Scientist: The target, a cupin domain-containing protein from Psychrobacillus, ends in a phenylalanine that lies within the binding site. Our binder is an antibody Fv, numbered sequentially along each chain.

Target: MEYELLSPSSGKQMSFFKMIVSPGDGTEDPLMFHGGEECGFMLVGSLRLEIEGEVYFIDEGDSIYFDSSLPHRFTNDGDTNAVAVWTMTHSF

Starting design: VH: QVQLVQSGAEVKKPGSSVKVSCKASGYTSTSSVSNWVRQAPGQGLEWMGEINSEIGIIYYNEKFKAKATITADKSTSTAYMELSSLRSEDTAVYYCARGPKGNQNIFEYWGQGTTVTVSS VL: DIQMTQSPSSLSASVGDRVTITCRASQDVSKFLNWYQQKPGKAPKLLIYYATTLNSGVPSRFSGSGSGTDFTFTISSLQPEDIATYFCQQAYDLPYTFGGGTKVEIK

In silico complex, binder last:
Amino acid sequence: MEYELLSPSSGKQMSFFKMIVSPGDGTEDPLMFHGGEECGFMLVGSLRLEIEGEVYFIDEGDSIYFDSSLPHRFTNDGDTNAVAVWTMTHSF
Amino acid sequence: QVQLVQSGAEVKKPGSSVKVSCKASGYTSTSSVSNWVRQAPGQGLEWMGEINSEIGIIYYNEKFKAKATITADKSTSTAYMELSSLRSEDTAVYYCARGPKGNQNIFEYWGQGTTVTVSS
Amino acid sequence: DIQMTQSPSSLSASVGDRVTITCRASQDVSKFLNWYQQKPGKAPKLLIYYATTLNSGVPSRFSGSGSGTDFTFTISSLQPEDIATYFCQQAYDLPYTFGGGTKVEIK
């Protein structure tokens, strides 16, 4: 996974970044995140998101919002890079 | 296994600065987030701030943001914290800590601590 | 900031005793609550995370329970090597905050 920070490096409440997720790549198990909220928007490709056991697929042009205190993970189950912009409150 | 190795103890005069380092080695990745925790003599633990070396975002505890400057060098897997305008109240042990990959909020790995003593 | 009130601040017990330490958060932290052991001159050691999950290699006499604002840490049968200070830490929101610590001694 590769990241590009789009907001200032010293955060107050939010970070905004671009991420590039290679095929088969994603976040690790187990998933435990802090309180707060997350939004994502897909620029290229697709991601499989699991949030508290429920599976969501977000494709190019889709967005998602969730409570980041819920256990979550995402993976790129495709065969090309997935590119998204992401924002979250607090730490992750 | 994972090891966090911090720079050695420092004795400083009031008004000076100090830069503490924390090098991660032995791999397999921890979380990319390095945390700094202070412990004044005979006192509890205080979280000072964190840096995500993959994304580059830094969060400070407001109590320490005028005192501390947190940076990282991803190429050497080293986090740094610089303390400025040192006063006797800054005498403490400073720890770096990291979680396992994906769980940055769990401080499983700790450095050995760096004692900073500020005295005239 | 989320305040963590830990009690007692110290206790003394005999080998084999059941020891209980409590931690109260000033607001709901869900299960984002960790417990650490610290021996003199050493860094803290993670014992329990996510309120109830025992970290790898930690003896089963240690346990944690609770959710929301009220949390309990238990040593089912105190051993001489358990002499230490114990800290809770909420990991829900920044800044992360620690309880004041509980110093555990053997009678």

Colleague: All structures and binding outcomes here are computed, with no affinity measurements behind them.

Scientist: The first candidate pairs heavy-chain I55F with light-chain Y96Q. What do the original residues touch?

Colleague: I55 rests against target Y3, L5 and F17, while Y96 has no stable contact. The candidate is predicted to bind much more weakly than the start, with no reliable placement on the target. Phenylalanine may crowd that hydrophobic patch, though either mutation could be responsible.

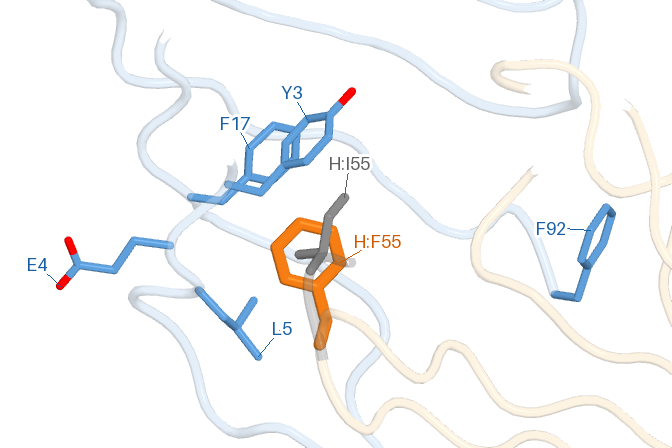
Heavy-chain I55F near target Y3, L5 and F17, with the old side chain gray, the new one orange and target residues blue. Only one of the repeated predictions is pictured each time, with dashes for its possible hydrogen bonds; only those that persist from model to model count as bonds in the text.

Scientist: What about heavy-chain E50D, I58L and N103Y with light-chain Y50R?

Colleague: I58 forms backbone hydrogen bonds with target S9 and G11, and N103 grazes target P30 and L31. Neither E50 nor Y50 makes lasting contact. Predicted binding is far weaker, and the complex is too uncertain to show why.

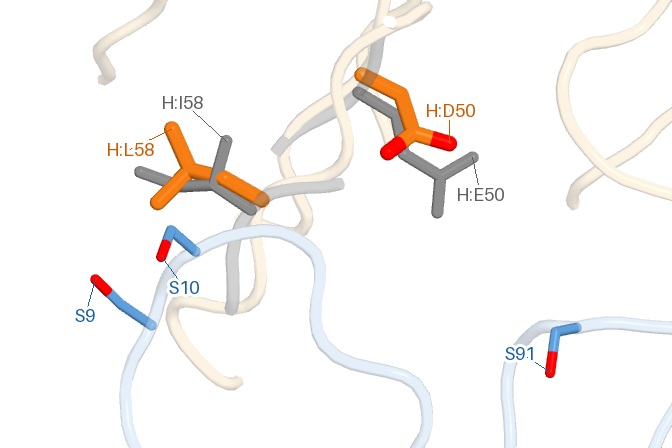
Heavy-chain I58L and E50D near target S9, S10 and S91.

Scientist: And heavy-chain G102F with light-chain A91G and Y92Q?

Colleague: G102 brushes target P30, M32 and F33, Y92 leans on target G35, and A91 has no regular partner. This one is predicted to bind more weakly. F102 lies against target E28, while Q92 only skims target G35 and S91. An acidic neighbour may be poor compensation for losing the tyrosine's packing.

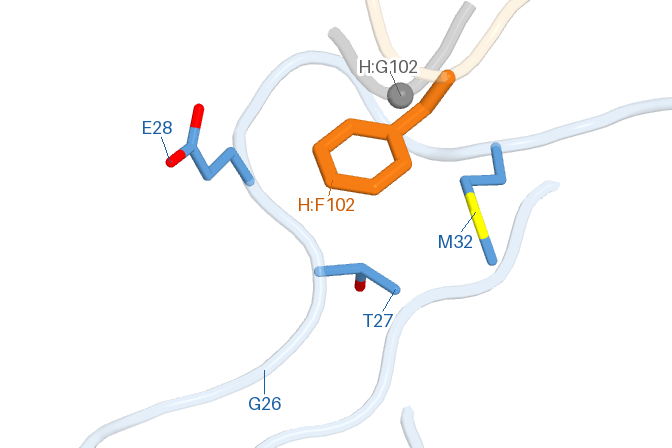
Heavy-chain G102F near target T27, E28 and M32.

Scientist: Suppose we combine heavy-chain I55N and I58F with light-chain Y92N and L94W?

Colleague: Besides the I55, I58 and Y92 contacts already described, L94 sits against target H90. Much weaker binding is predicted, without a dependable arrangement. Polar asparagine may suit the patch around I55 poorly, but that mutation is not isolated.

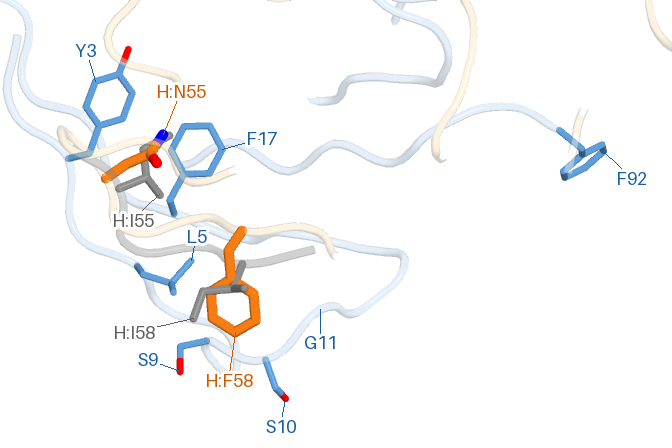
Heavy-chain I58F and I55N near target Y3, L5, S9 and G11.

Scientist: How do heavy-chain E50Q, Y59P and N103G fare with light-chain L94Y?

Colleague: Y59 contacts target G11 and H90, and the others start as described. The candidate is predicted to bind far more weakly, and its position is unresolved. Proline removes an aromatic ring and might distort the backbone pairing at neighbouring I58.

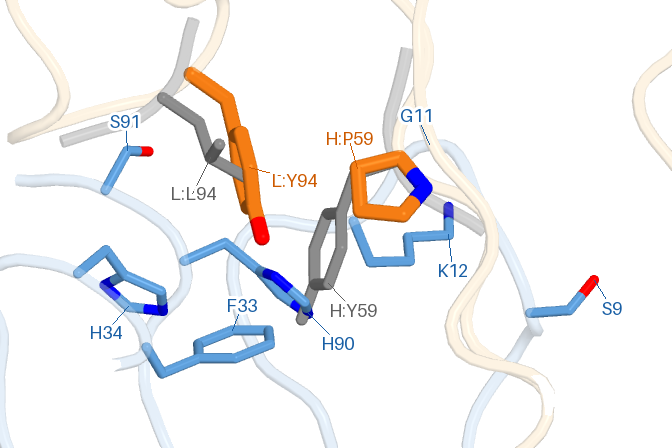
Heavy-chain Y59P and light-chain L94Y near target G11, K12 and H90.

Scientist: What happens with heavy-chain K101R and Q104P plus light-chain S30N and Y96F?

Colleague: K101 forms a salt bridge with target E28, and Q104 touches the terminal phenylalanine, target F92. S30 and Y96 lack steady partners. The combination is predicted to bind more tightly and becomes the working design. P104 keeps the F92 contact, R101 only grazes target D29 and P30, and N30 brushes target S69. Proline may stiffen the loop usefully, but the contacts don't explain the gain.

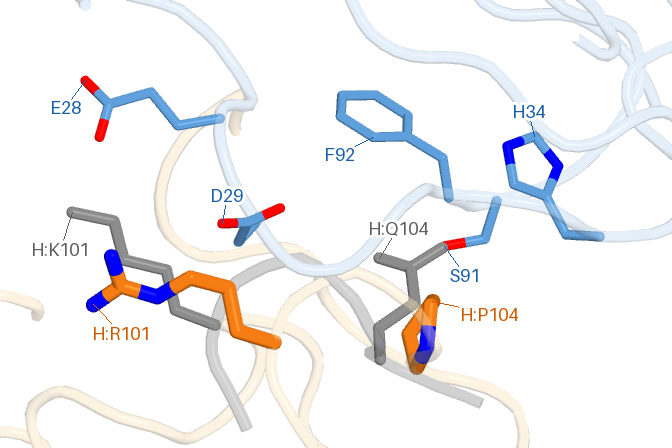
Heavy-chain K101R and Q104P near target E28, D29 and F92.

Scientist: From there, what about light-chain T53R and A91G?

Colleague: Neither original residue consistently reaches the target. Predicted binding is weaker than for the working design. R53 skims target F33, while heavy-chain I57, I58 and Y59 lose contacts with target S9 and G11, suggesting an indirect shift in how the antibody sits.

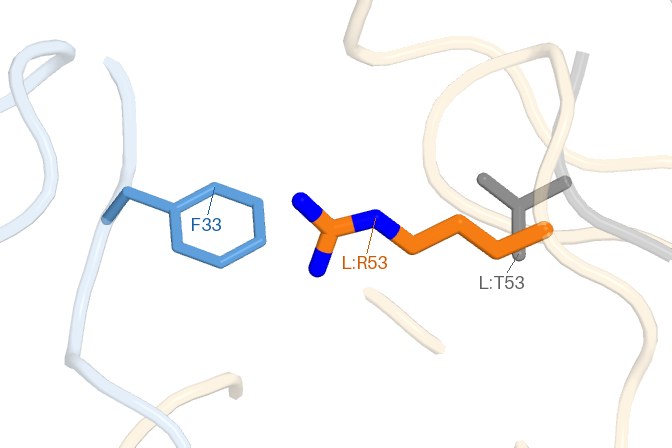
Light-chain T53R near target F33.

Scientist: And heavy-chain N52W, I55A and I58F with light-chain Y92S?

Colleague: N52 brushes target F92, which I55 now also contacts alongside its original patch. I58 and Y92 keep their starting partners. This candidate is predicted to bind much more weakly, with no trustworthy placement. Alanine may leave that patch underfilled, among other possible causes.

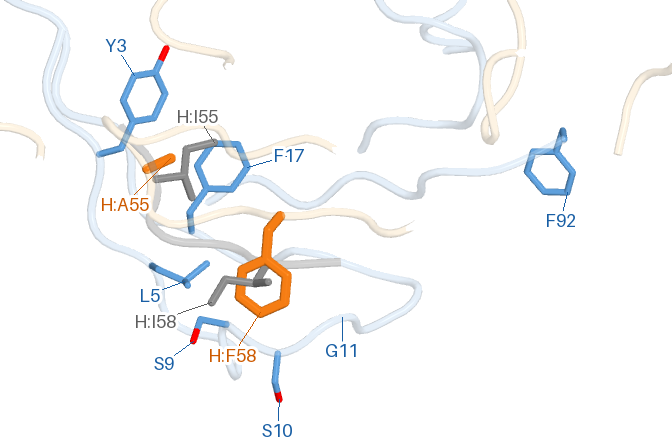
Heavy-chain I58F and I55A near target Y3, L5, S9 and G11.

Scientist: Does heavy-chain I58K with light-chain F32L change things?

Colleague: I58 has its backbone bonds, and F32 nestles against target F33, H34 and S69. The pair is predicted to bind more weakly. K58 keeps the bonds and adds contact with target S10, but L32 loses target S69. Despite new contacts elsewhere, leucine may cover this surface less well than a flat ring.

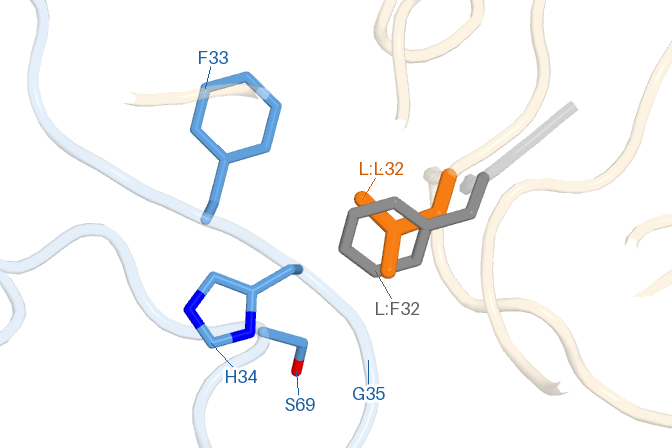
Light-chain F32L near target F33, H34 and S69.

Scientist: What of heavy-chain G56S with light-chain F32Y and D93G?

Colleague: G56 grazes target L5 and S9, F32 sits as before, and D93 hydrogen-bonds to target H90. Binding is predicted to be far weaker, with the complex poorly defined. The added hydroxyls might not fit, or the lost hydrogen bond might matter.

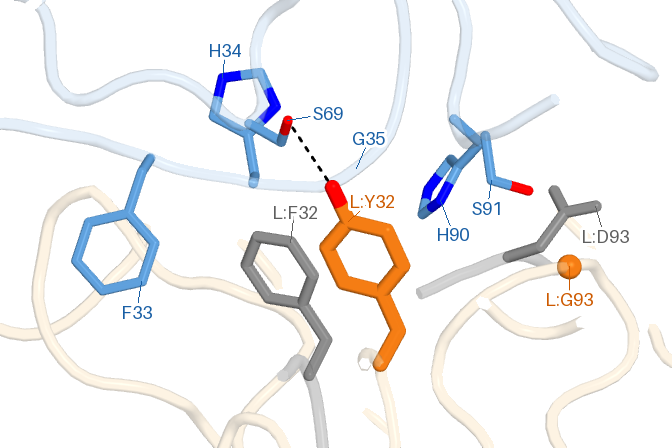
Light-chain F32Y and D93G near target F33, H34 and H90.

Scientist: What do heavy-chain G102F and light-chain A91G and Y92Q do on the current working design?

Colleague: Beforehand, G102 brushes target M32 and F33, Y92 rests on target G35, and A91 has no steady contact. This time the trio is predicted to bind more tightly, so it is carried forward. F102 packs against target P30 and F33 and pairs its backbone with F33, while Q92's backbone hydrogen-bonds to target H90. The intervening mutations may position the loop so that the ring finds hydrophobic partners.

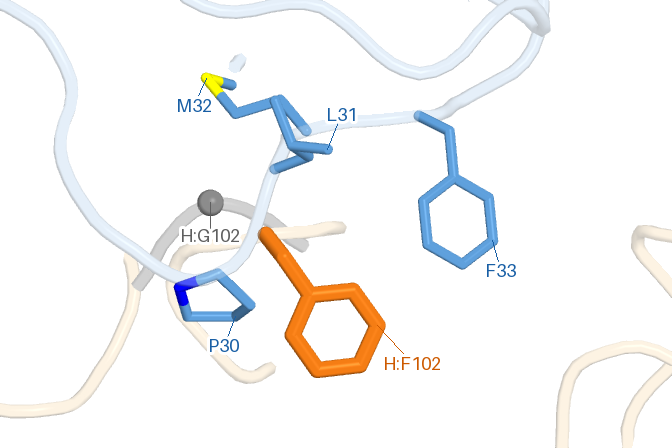
Heavy-chain G102F near target P30, M32 and F33.

Scientist: How about heavy-chain I58V with light-chain F96Y?

Colleague: I58 still pairs with target S9 and G11, and F96 lightly touches target H90. The prediction is for much weaker binding. V58 keeps the pairing and Y96 packs against H90, but heavy-chain F102 and Y59 lose hydrogen bonds to the backbones of target F33 and M14, respectively. Even small changes may unsettle distant contacts.

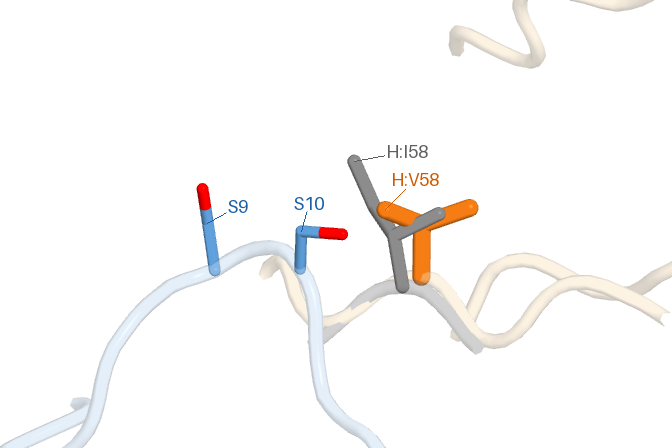
Heavy-chain I58V near target S9 and S10.

Scientist: And heavy-chain S31K and I57Y with light-chain D93F and L94P?

Colleague: I57 contacts target L5, S9 and S15, and S31 has no stable partner. D93 now hydrogen-bonds to target Q13, while L94 skims target K12, Q13 and H90. This set is predicted to bind far more weakly. Y57 retains only L5, F93 loses the hydrogen bond, and heavy-chain Y59 loses several contacts, though P94 rests on H90. Tyrosine may be too bulky at 57.

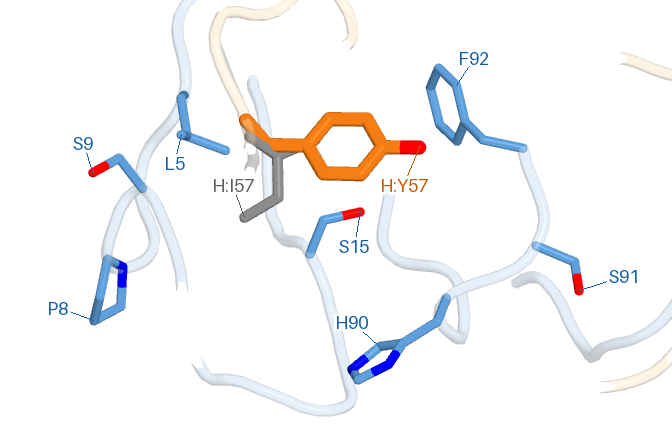
Heavy-chain I57Y near target L5, S9 and S15.

Scientist: What about heavy-chain V33W, I57S and P104L?

Colleague: V33 grazes target S91 and F92, P104 lies against F92, and I57 sits as before. Much weaker binding is predicted, and no clear arrangement emerges. Serine gives up hydrophobic surface, while the two larger residues could crowd the target's tail.

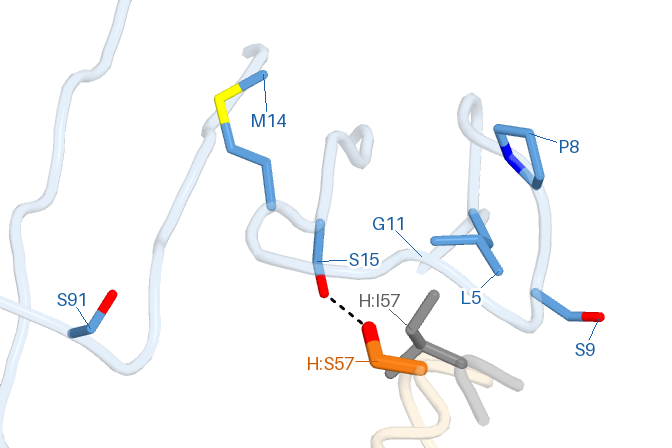
Heavy-chain I57S near target L5, S9 and S15.

Scientist: And heavy-chain I57L with N105S?

Colleague: I57 has those same partners, and N105 brushes target H34, H90 and S91. The pair is predicted to bind more tightly and joins the working design. L57 keeps target L5 and S15 and trades S9 for F92, while S105 just grazes H90. Leucine may fit better between the target's strands and tail, though the smaller serine could also help.

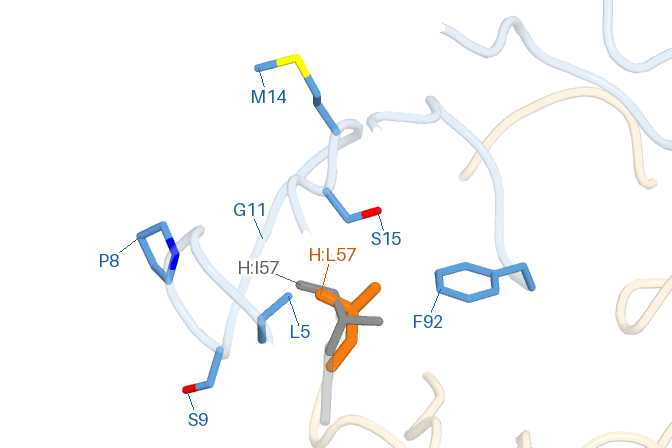
Heavy-chain I57L near target L5, S15 and F92.

Scientist: Which design is best overall?

Colleague: That last candidate, predicted to bind much more tightly than the start, with a confidently modelled interface. It carries heavy-chain I57L, K101R, G102F, Q104P and N105S, plus light-chain S30N, A91G, Y92Q and Y96F.

Final design: VH: QVQLVQSGAEVKKPGSSVKVSCKASGYTSTSSVSNWVRQAPGQGLEWMGEINSEIGLIYYNEKFKAKATITADKSTSTAYMELSSLRSEDTAVYYCARGPRFNPSIFEYWGQGTTVTVSS VL: DIQMTQSPSSLSASVGDRVTITCRASQDVNKFLNWYQQKPGKAPKLLIYYATTLNSGVPSRFSGSGSGTDFTFTISSLQPEDIATYFCQQGQDLPFTFGGGTKVEIK

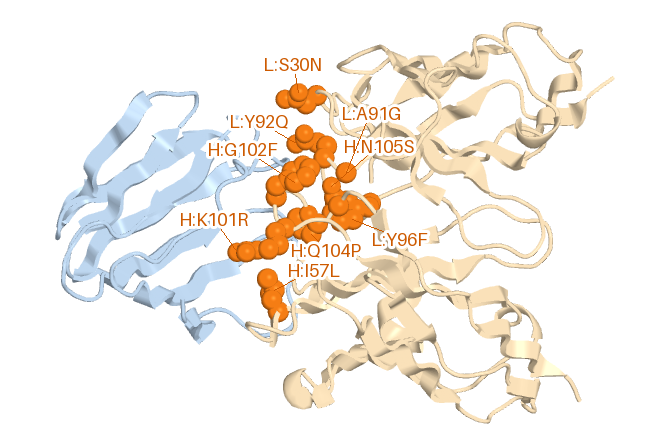
The final complex, with the target pale blue, the binder pale orange and side chains that differ from the start as orange spheres.

Scientist: So what does this target want from a binder?

Colleague: The predictions favor medium-sized aliphatic residues at heavy-chain 55 and 57, covering target Y3, L5 and F92, with heavy-chain P104 also against F92. They favor heavy-chain I58 pairing its backbone with target S9 and G11, and Y59 lying along target G11 to Q13. Phenylalanines at heavy-chain 102 and light-chain 32 meet target F33, and light-chain F96 meets target H90 and S91. Heavy-chain R101 supplies a positive charge for target E28, forming a salt bridge in the final model.

They disfavor aromatic, small or polar replacements at heavy-chain 55 and 57, and replacing heavy-chain I58 or light-chain F32. Every mutation comes with others, however, so these preferences are inferences, and the same mutations can fare differently as their neighbours change.